Engineer: Which surface does this minibinder cover? Its target is a GIY-YIG domain-containing protein from Methanohalophilus.

Target: MCPKGTYCLILKTGGCTVSVGSLKSIVFEAGYYVYVGSALGPGGLKRMYRHQKLAREKDKNPRWHIDYLLVHPDFEFVDVVYTCSEKHIECGIADNLQGNYVLKFGCSDCSCQSHLFHRLTCPVNEIQAAIEDIGQIPKTLSENDDS

Starting binder: NLPFLSLEELQRRARALAHRMSPRERERINYLLERFRQHLEAVERRRREQGAGGISAAQRAADAAEAQRLNRLIQQFLMAQ

Predicted starting complex, target first:
Amino acid sequence: MCPKGTYCLILKTGGCTVSVGSLKSIVFEAGYYVYVGSALGPGGLKRMYRHQKLAREKDKNPRWHIDYLLVHPDFEFVDVVYTCSEKHIECGIADNLQGNYVLKFGCSDCSCQSHLFHRLTCPVNEIQAAIEDIGQIPKTLSENDDS
Amino acid sequence: NLPFLSLEELQRRARALAHRMSPRERERINYLLERFRQHLEAVERRRREQGAGGISAAQRAADAAEAQRLNRLIQQFLMAQ
Repeated sequence: MCPKGTYCLILKTGGCTVSVGSLKSIVFEAGYYVYVGSALGPGGLKRMYRHQKLAREKDKNPRWHIDYLLVHPDFEFVDVVYTCSEKHIECGIADNLQGNYVLKFGCSDCSCQSHLFHRLTCPVNEIQAAIEDIGQIPKTLSENDDS
Repeated sequence: NLPFLSLEELQRRARALAHRMSPRERERINYLLERFRQHLEAVERRRREQGAGGISAAQRAADAAEAQRLNRLIQQFLMAQ
């Protein structure tokens, strides 16, 4: 696996209300949610596995906005679509995902309106296209099933 | 405004330009060509399974738009070589 990149985390819920730290309570409609995250920091793309583990075990206090969803019992981990690059392309991917979104989710250091998007159907193909459109190669965590 | 090219023609052009490509560039063009091939196969399978009259206008438009998108991405990549 490449060390660094950008990832799109896919979660599913039947609908719930979650208190998300500084964002307060947010109503999450039933469907799929896509979180666009950076893996350019020290841990790199290992962060995808930490999110998967947190979503499975739900055993730690949340630190980031996304953690509040990962630990919530009504949110289910579905998959991650990611790309390998040391470039800062997170907002480029987020811009290509347009449509329904959760305002200001994950947007502390950019001009994007959100890094969390809502879809009624599984968005794997849409995310792949968004990554292809910015000149990158998408990879899917479930397809790499080599643990 | 790029003309739509067949998969065979795109493969031929990619082979002709392969010597100019880095390993990462070869990985990307091979990925895009396979994605285009898979899309064309999925469209053909849908036509066989549902018949032409069983496919909505919205589905036909989406299938055509995706084919055009992949075609443009491949051609733009090859033109930059």

Analyst: The binder's second and third helices cover a target helix carrying A129 and the acidic E132 and D133, the following loop from G135 to P138, and a strand at C84. All structures and binding changes here are computed predictions, not observations.

Engineer: The first variant pairs E27A with R69K. Binder E27, in helix 2, rests against target I137, while R69, in helix 3, touches target A129 and forms salt bridges with E132 and D133. Does binding weaken or strengthen?

Analyst: It is predicted to weaken sharply, with no reliable bound arrangement. Lysine keeps the charge but may not span the acids as arginine does, though either swap could be responsible.

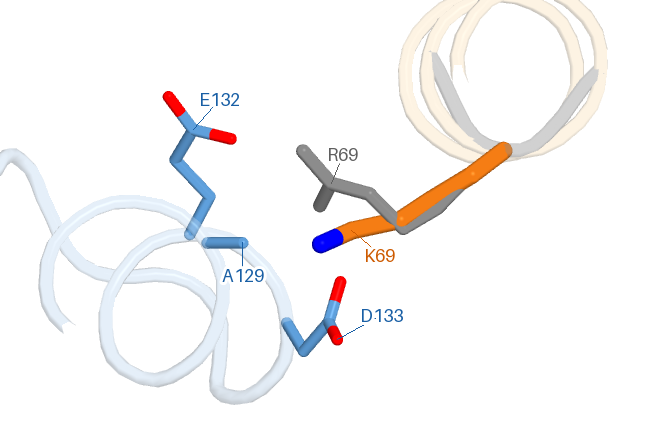
R69K overlaid on the earlier pose near target A129, E132 and D133, with the old side chain gray, the new one orange and target residues blue. Only one of the repeated predictions is pictured each time, with dashes for its possible hydrogen bonds; the text follows the consensus of the predictions, so the two can differ.

Engineer: R69L with L73V, changing that arginine and a helix 3 leucine lying against target E132: good idea or bad?

Analyst: Bad idea; predicted binding drops steeply, and the placement is uncertain. Leucine cannot form salt bridges, a plausible cause, but the valine's share is unknown.

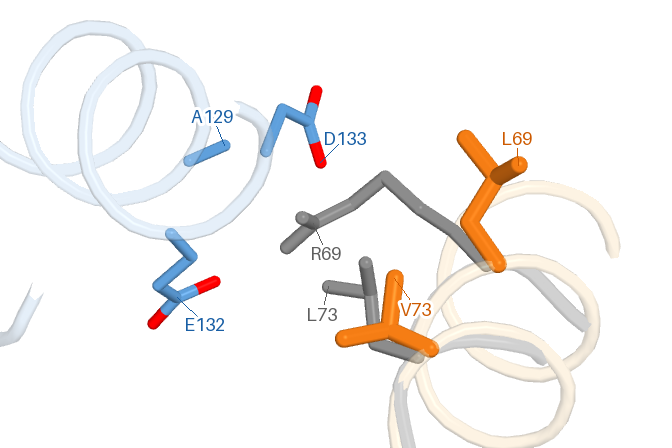
R69L and L73V overlaid on the earlier pose, with target A129, E132 and D133.

Engineer: I'm tempted to drop A67E, as this helix 3 alanine has no lasting target contact. Would I miss a better binder?

Analyst: No, it is expected to bind about the same. The glutamate doesn't engage the target either, which probably explains the tolerance. The start remains the running best.

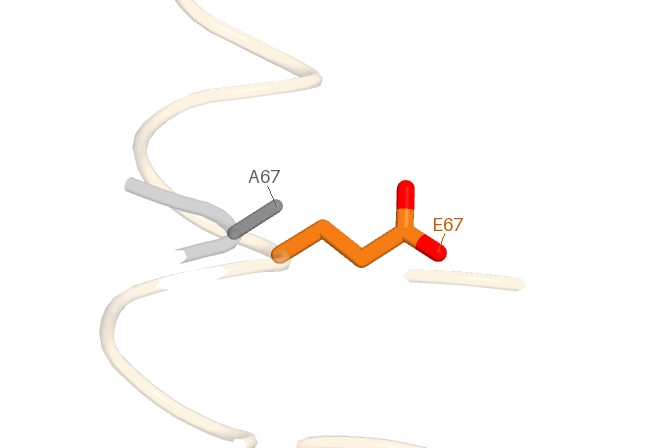
A67E, with no target residue close enough to draw.

Engineer: Binder R35, in helix 2, forms a salt bridge with target E132, which L73 also touches. Does R35A with L73F weaken or strengthen binding?

Analyst: It weakens greatly in the prediction, and no dependable complex emerges. Alanine removes the charge and phenylalanine may crowd the target helix; their effects can't be separated.

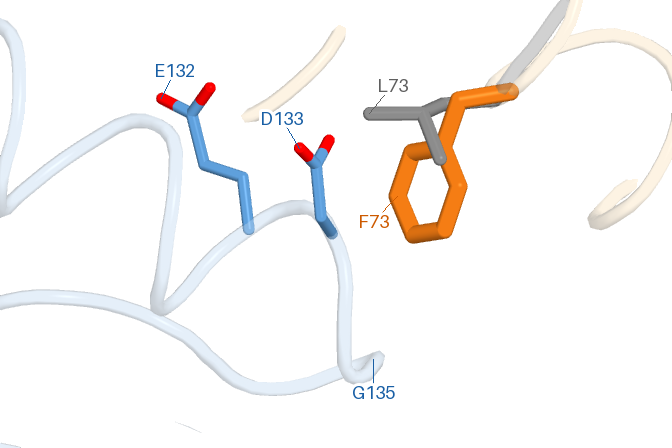
L73F overlaid on the earlier pose, with target E132, D133 and G135.

Engineer: E27V alone, where the glutamate leans on target I137: good idea or bad?

Analyst: Bad; modelled binding falls a long way, with no settled pose. Valine sounds suitable beside isoleucine, but it is shorter and branches near the backbone, which may cost reach or helix stability.

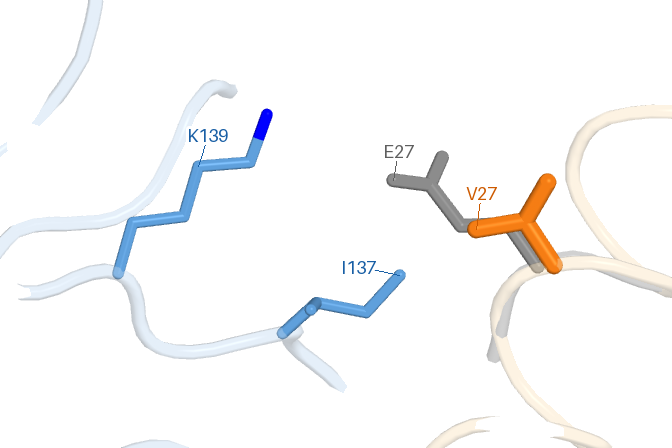
E27V overlaid on the earlier pose, with target I137 and K139.

Engineer: Would skipping L73H, which replaces the leucine against target E132, mean missing a better binder?

Analyst: No, skip it; predicted binding declines severely, and the docking is unclear. A rigid, polar ring may fit poorly so near the target helix.

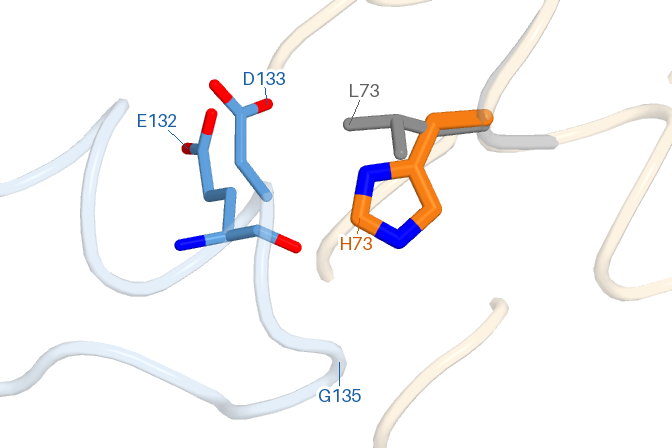
L73H overlaid on the earlier pose, with target E132, D133 and G135.

Engineer: Does R35K, at the salt bridge to target E132, weaken or strengthen binding?

Analyst: Neither; it's predicted to stay about level. Lysine keeps the bridge, lies against E132 and hydrogen bonds to target Q128, while binder E27 gains a salt bridge to target K139. A long, positive side chain seems sufficient, but the swap isn't carried forward.

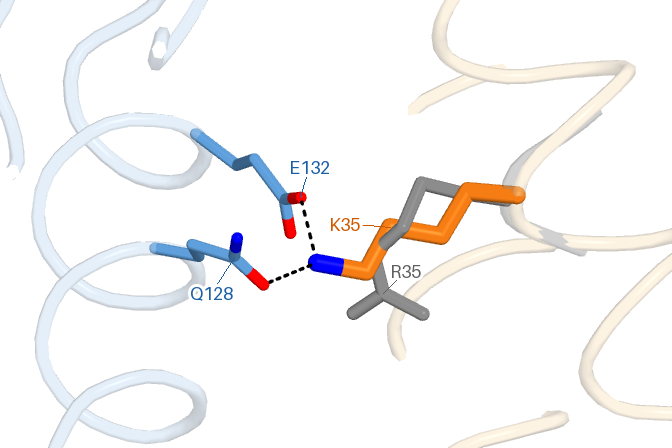
R35K with target Q128 and E132.

Engineer: And R35N, replacing that same partner of target E132: good idea or bad?

Analyst: Bad idea; computed binding plunges, leaving no trustworthy pose. Asparagine is short and neutral, so it presumably loses the pairing that lysine preserves.

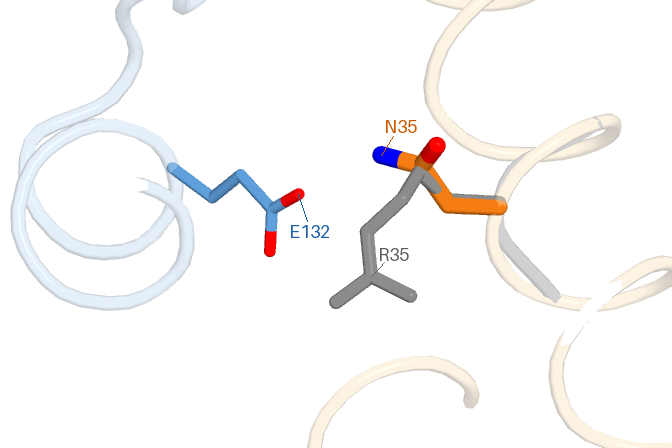
R35N overlaid on the earlier pose, with target E132.

Engineer: Binder R24, in helix 2, hydrogen bonds to target Q136 and the backbone of C84, and R35 pairs with E132. Would I miss anything by dropping R24Y with R35Y?

Analyst: No, predicted binding is far poorer, with no clear docking. Tyrosines probably cannot reproduce the arginines' polar contacts, though neither swap is isolated.

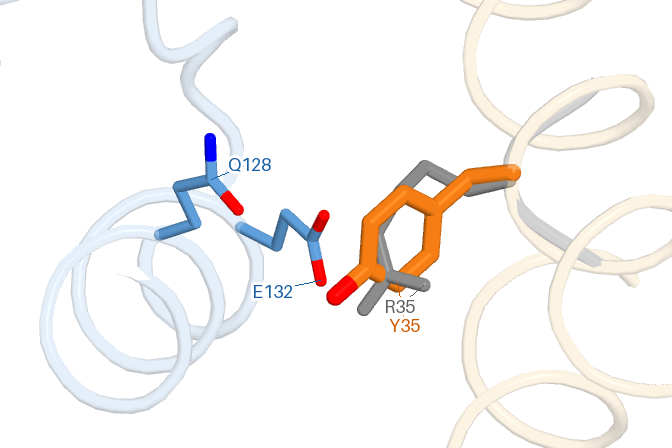
R35Y overlaid on the earlier pose, with target Q128 and E132.

Engineer: R24L with E27W changes the arginine reaching target C84 and Q136 and the glutamate against I137. Weaker or stronger?

Analyst: Much weaker, by prediction, and the placement is unresolved. Leucine's side chain cannot hydrogen bond, and tryptophan may be too bulky beside the loop. Either could matter.

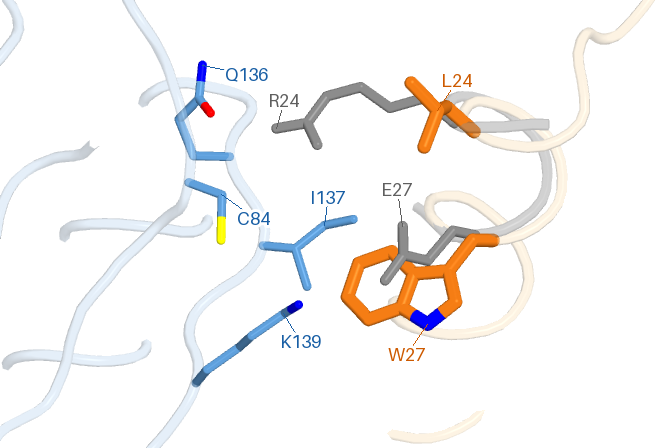
E27W and R24L overlaid on the earlier pose, with target C84, Q136, I137 and K139.

Engineer: Binder Y31, in helix 2, hydrogen bonds to target E132 and nestles against it, I137 and P138. Y31E with R35S, at the neighbouring salt bridge: good idea or bad?

Analyst: Bad; expected binding drops heavily, without a credible pose. Together the swaps remove a ring and a positive charge and put an acid near E132, which likely repels it.

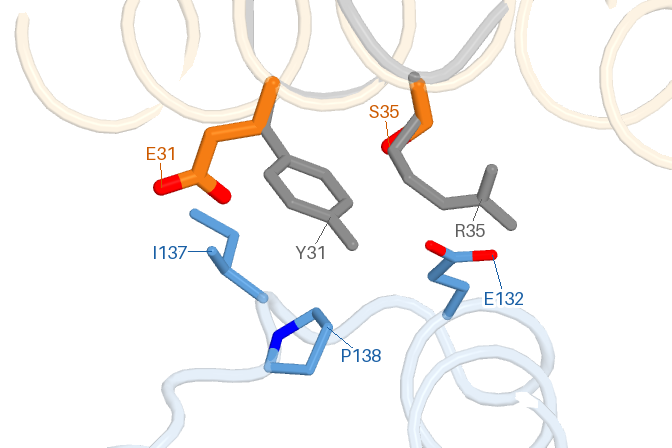
Y31E and R35S overlaid on the earlier pose, with target E132, I137 and P138.

Engineer: I'm tempted to drop R28I. That helix 2 arginine lies against target G135 and I137. Would I miss a better binder?

Analyst: Yes, keep it; it is predicted to bind better and becomes the running best. I28 touches just I137. The arginine has no salt bridge there, so a compact hydrophobic side chain plausibly suits this nonpolar spot better.

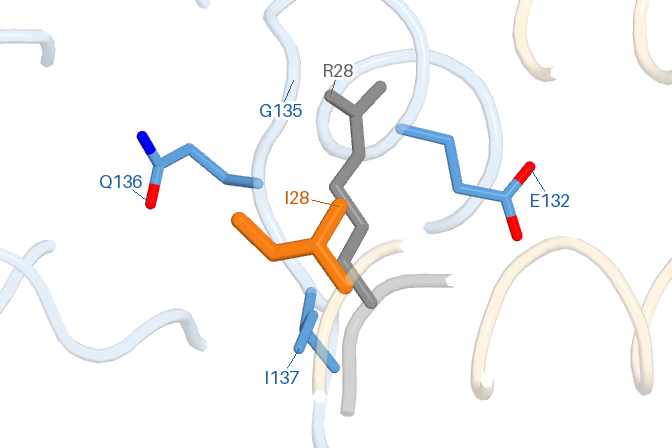
R28I with target E132, G135, Q136 and I137.

Engineer: With I28 in place, does R35N, again replacing the salt bridge partner of target E132, weaken or strengthen binding?

Analyst: It again weakens predicted binding drastically, with no firm placement. The gain at the loop apparently cannot cover for the missing charge.

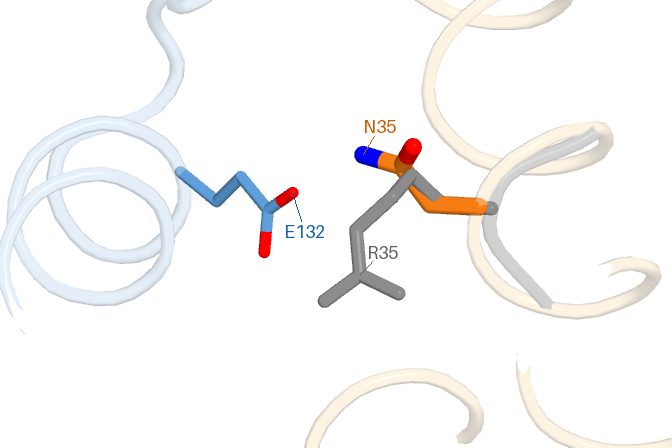
R35N overlaid on the earlier pose, beside target E132.

Engineer: R69M alone, at the arginine meeting target A129, E132 and D133: good idea or bad?

Analyst: Bad idea; modelled binding is far worse, and the pose is doubtful. Methionine is long and flexible but neutral, suggesting that length alone doesn't satisfy these acids.

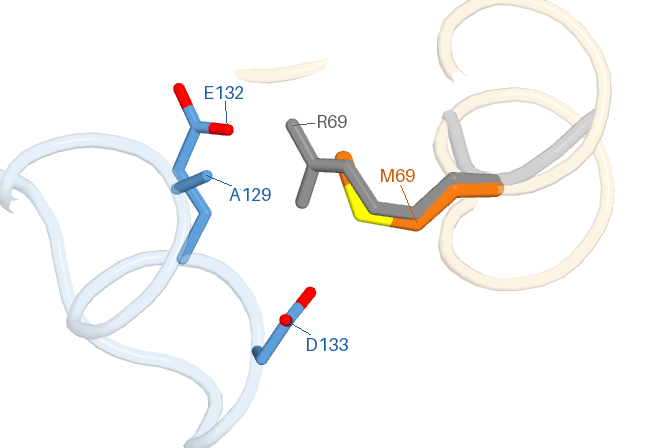
R69M overlaid on the earlier pose, with target A129, E132 and D133.

Engineer: Binder F36, in helix 2, has no persistent target contact, and L73 now touches target E132 and D133. Would dropping F36Y with L73A cost me a better binder?

Analyst: Yes; predicted binding improves greatly, and both swaps join I28 in the running best. Y36 still doesn't engage the target, and A73 only grazes the acids. Binder L32 now meets E132, and R69 settles against D133 and hydrogen bonds to the A129 backbone, while R24 loses its bond to Q136. The small alanine may let the helices seat better, but neither swap can take the credit alone.

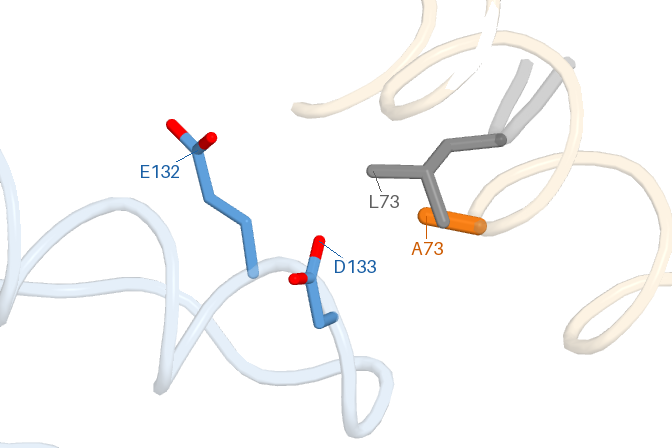
L73A with target E132 and D133.

Engineer: Does Y31L weaken or strengthen binding? The tyrosine still bonds to target E132 and covers I137 and P138.

Analyst: It weakens predicted binding severely, leaving no convincing complex. Hydrophobicity alone seems insufficient; the hydroxyl, the broad ring or both probably matter.

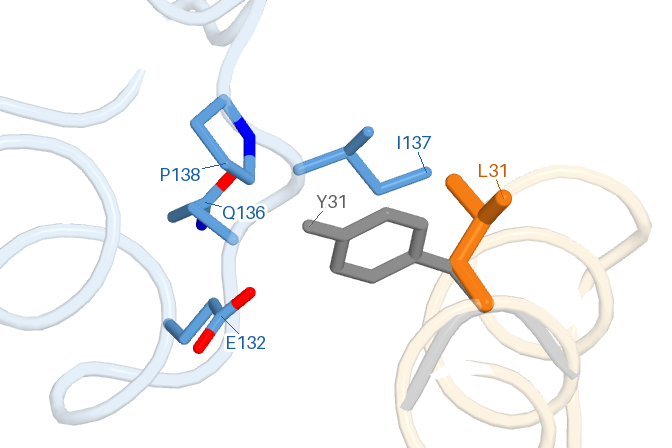
Y31L overlaid on the earlier pose, with target E132, Q136, I137 and P138.

Engineer: R69E, where arginine holds the target's A129 backbone, E132 and D133: good idea or bad?

Analyst: Bad; computed binding falls steeply, and the binder can't be placed reliably. Glutamate likely turns attraction to those acids into repulsion.

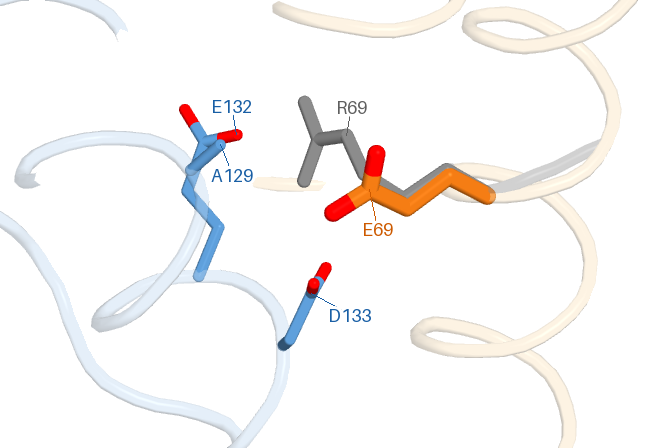
R69E overlaid on the earlier pose, with target A129, E132 and D133.

Engineer: Binder R24 bonds to the target's C84 backbone, and L32, also in helix 2, touches E132. Can I drop R24Y with L32Y?

Analyst: Drop it; expected binding is much worse, with no well-defined pose. Losing the backbone bond or crowding E132 could each explain it.

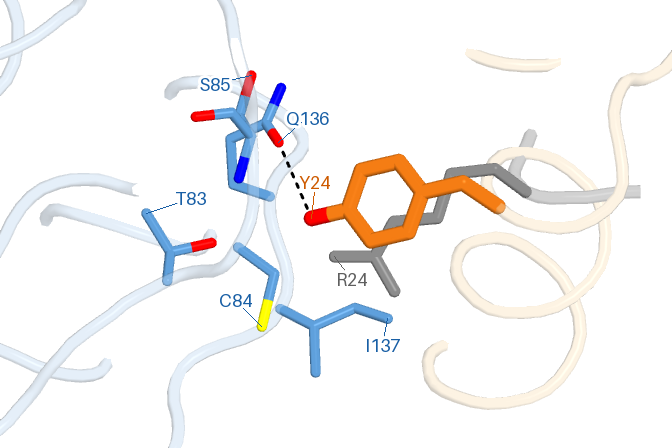
R24Y with target T83, C84, S85, Q136 and I137.

Engineer: Does L32H with F77H weaken or strengthen binding? L32 lies against target E132, and F77, in helix 3, just brushes target G135.

Analyst: It weakens greatly in the prediction. H32 hydrogen bonds to the E132 backbone and H77 rests on G135, while R69 loses its bond to the A129 backbone. These contacts don't readily explain so large a fall; polar histidines might disturb the binder's own packing.

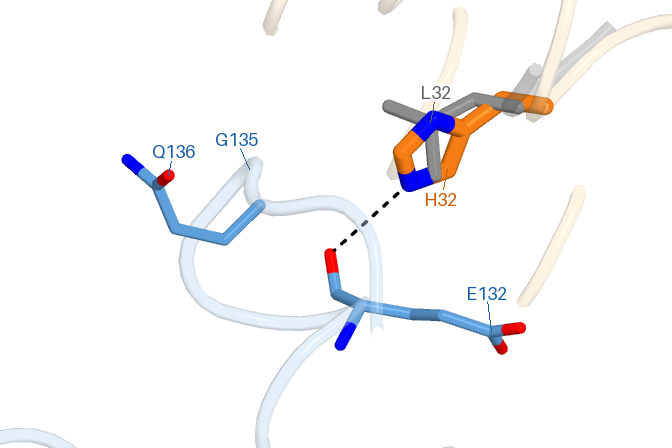
L32H with target E132, G135 and Q136.

Engineer: Which design comes out best overall?

Analyst: The one carrying R28I, F36Y and L73A, with a confidently modelled interface and far better predicted binding than the start.

Final binder: NLPFLSLEELQRRARALAHRMSPREREIINYLLERYRQHLEAVERRRREQGAGGISAAQRAADAAEAQRLNRAIQQFLMAQ

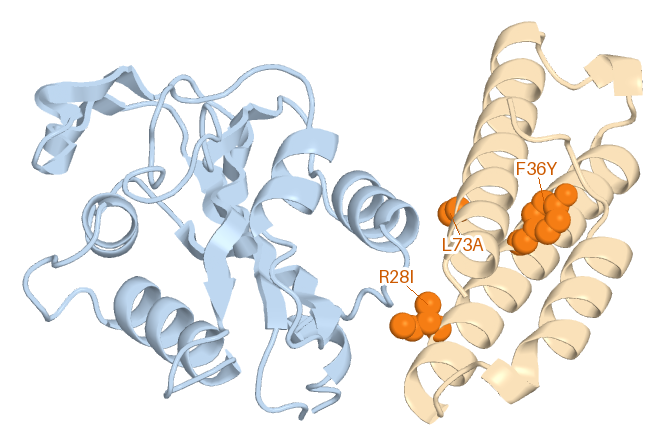
The final complex, with the target pale blue, the binder pale orange and side chains that differ from the start as orange spheres.

Engineer: So what does this target want from a binder?

Analyst: The predictions favor long, positive side chains facing its acidic helix: arginine at binder position 69 for E132 and D133, and arginine or lysine at 35 for E132. They favor tyrosine at 31, linking that helix to the loop, and isoleucine at 28 against target I137. Binder E27 fares far better than valine, and R24 and L32 seem worth keeping, though they change only in paired swaps. Alanine at 73 is favored together with tyrosine at 36. The things to avoid, by these predictions, are neutral replacements at 35 or 69, an acid at 69, leucine at 31 and rings at 73.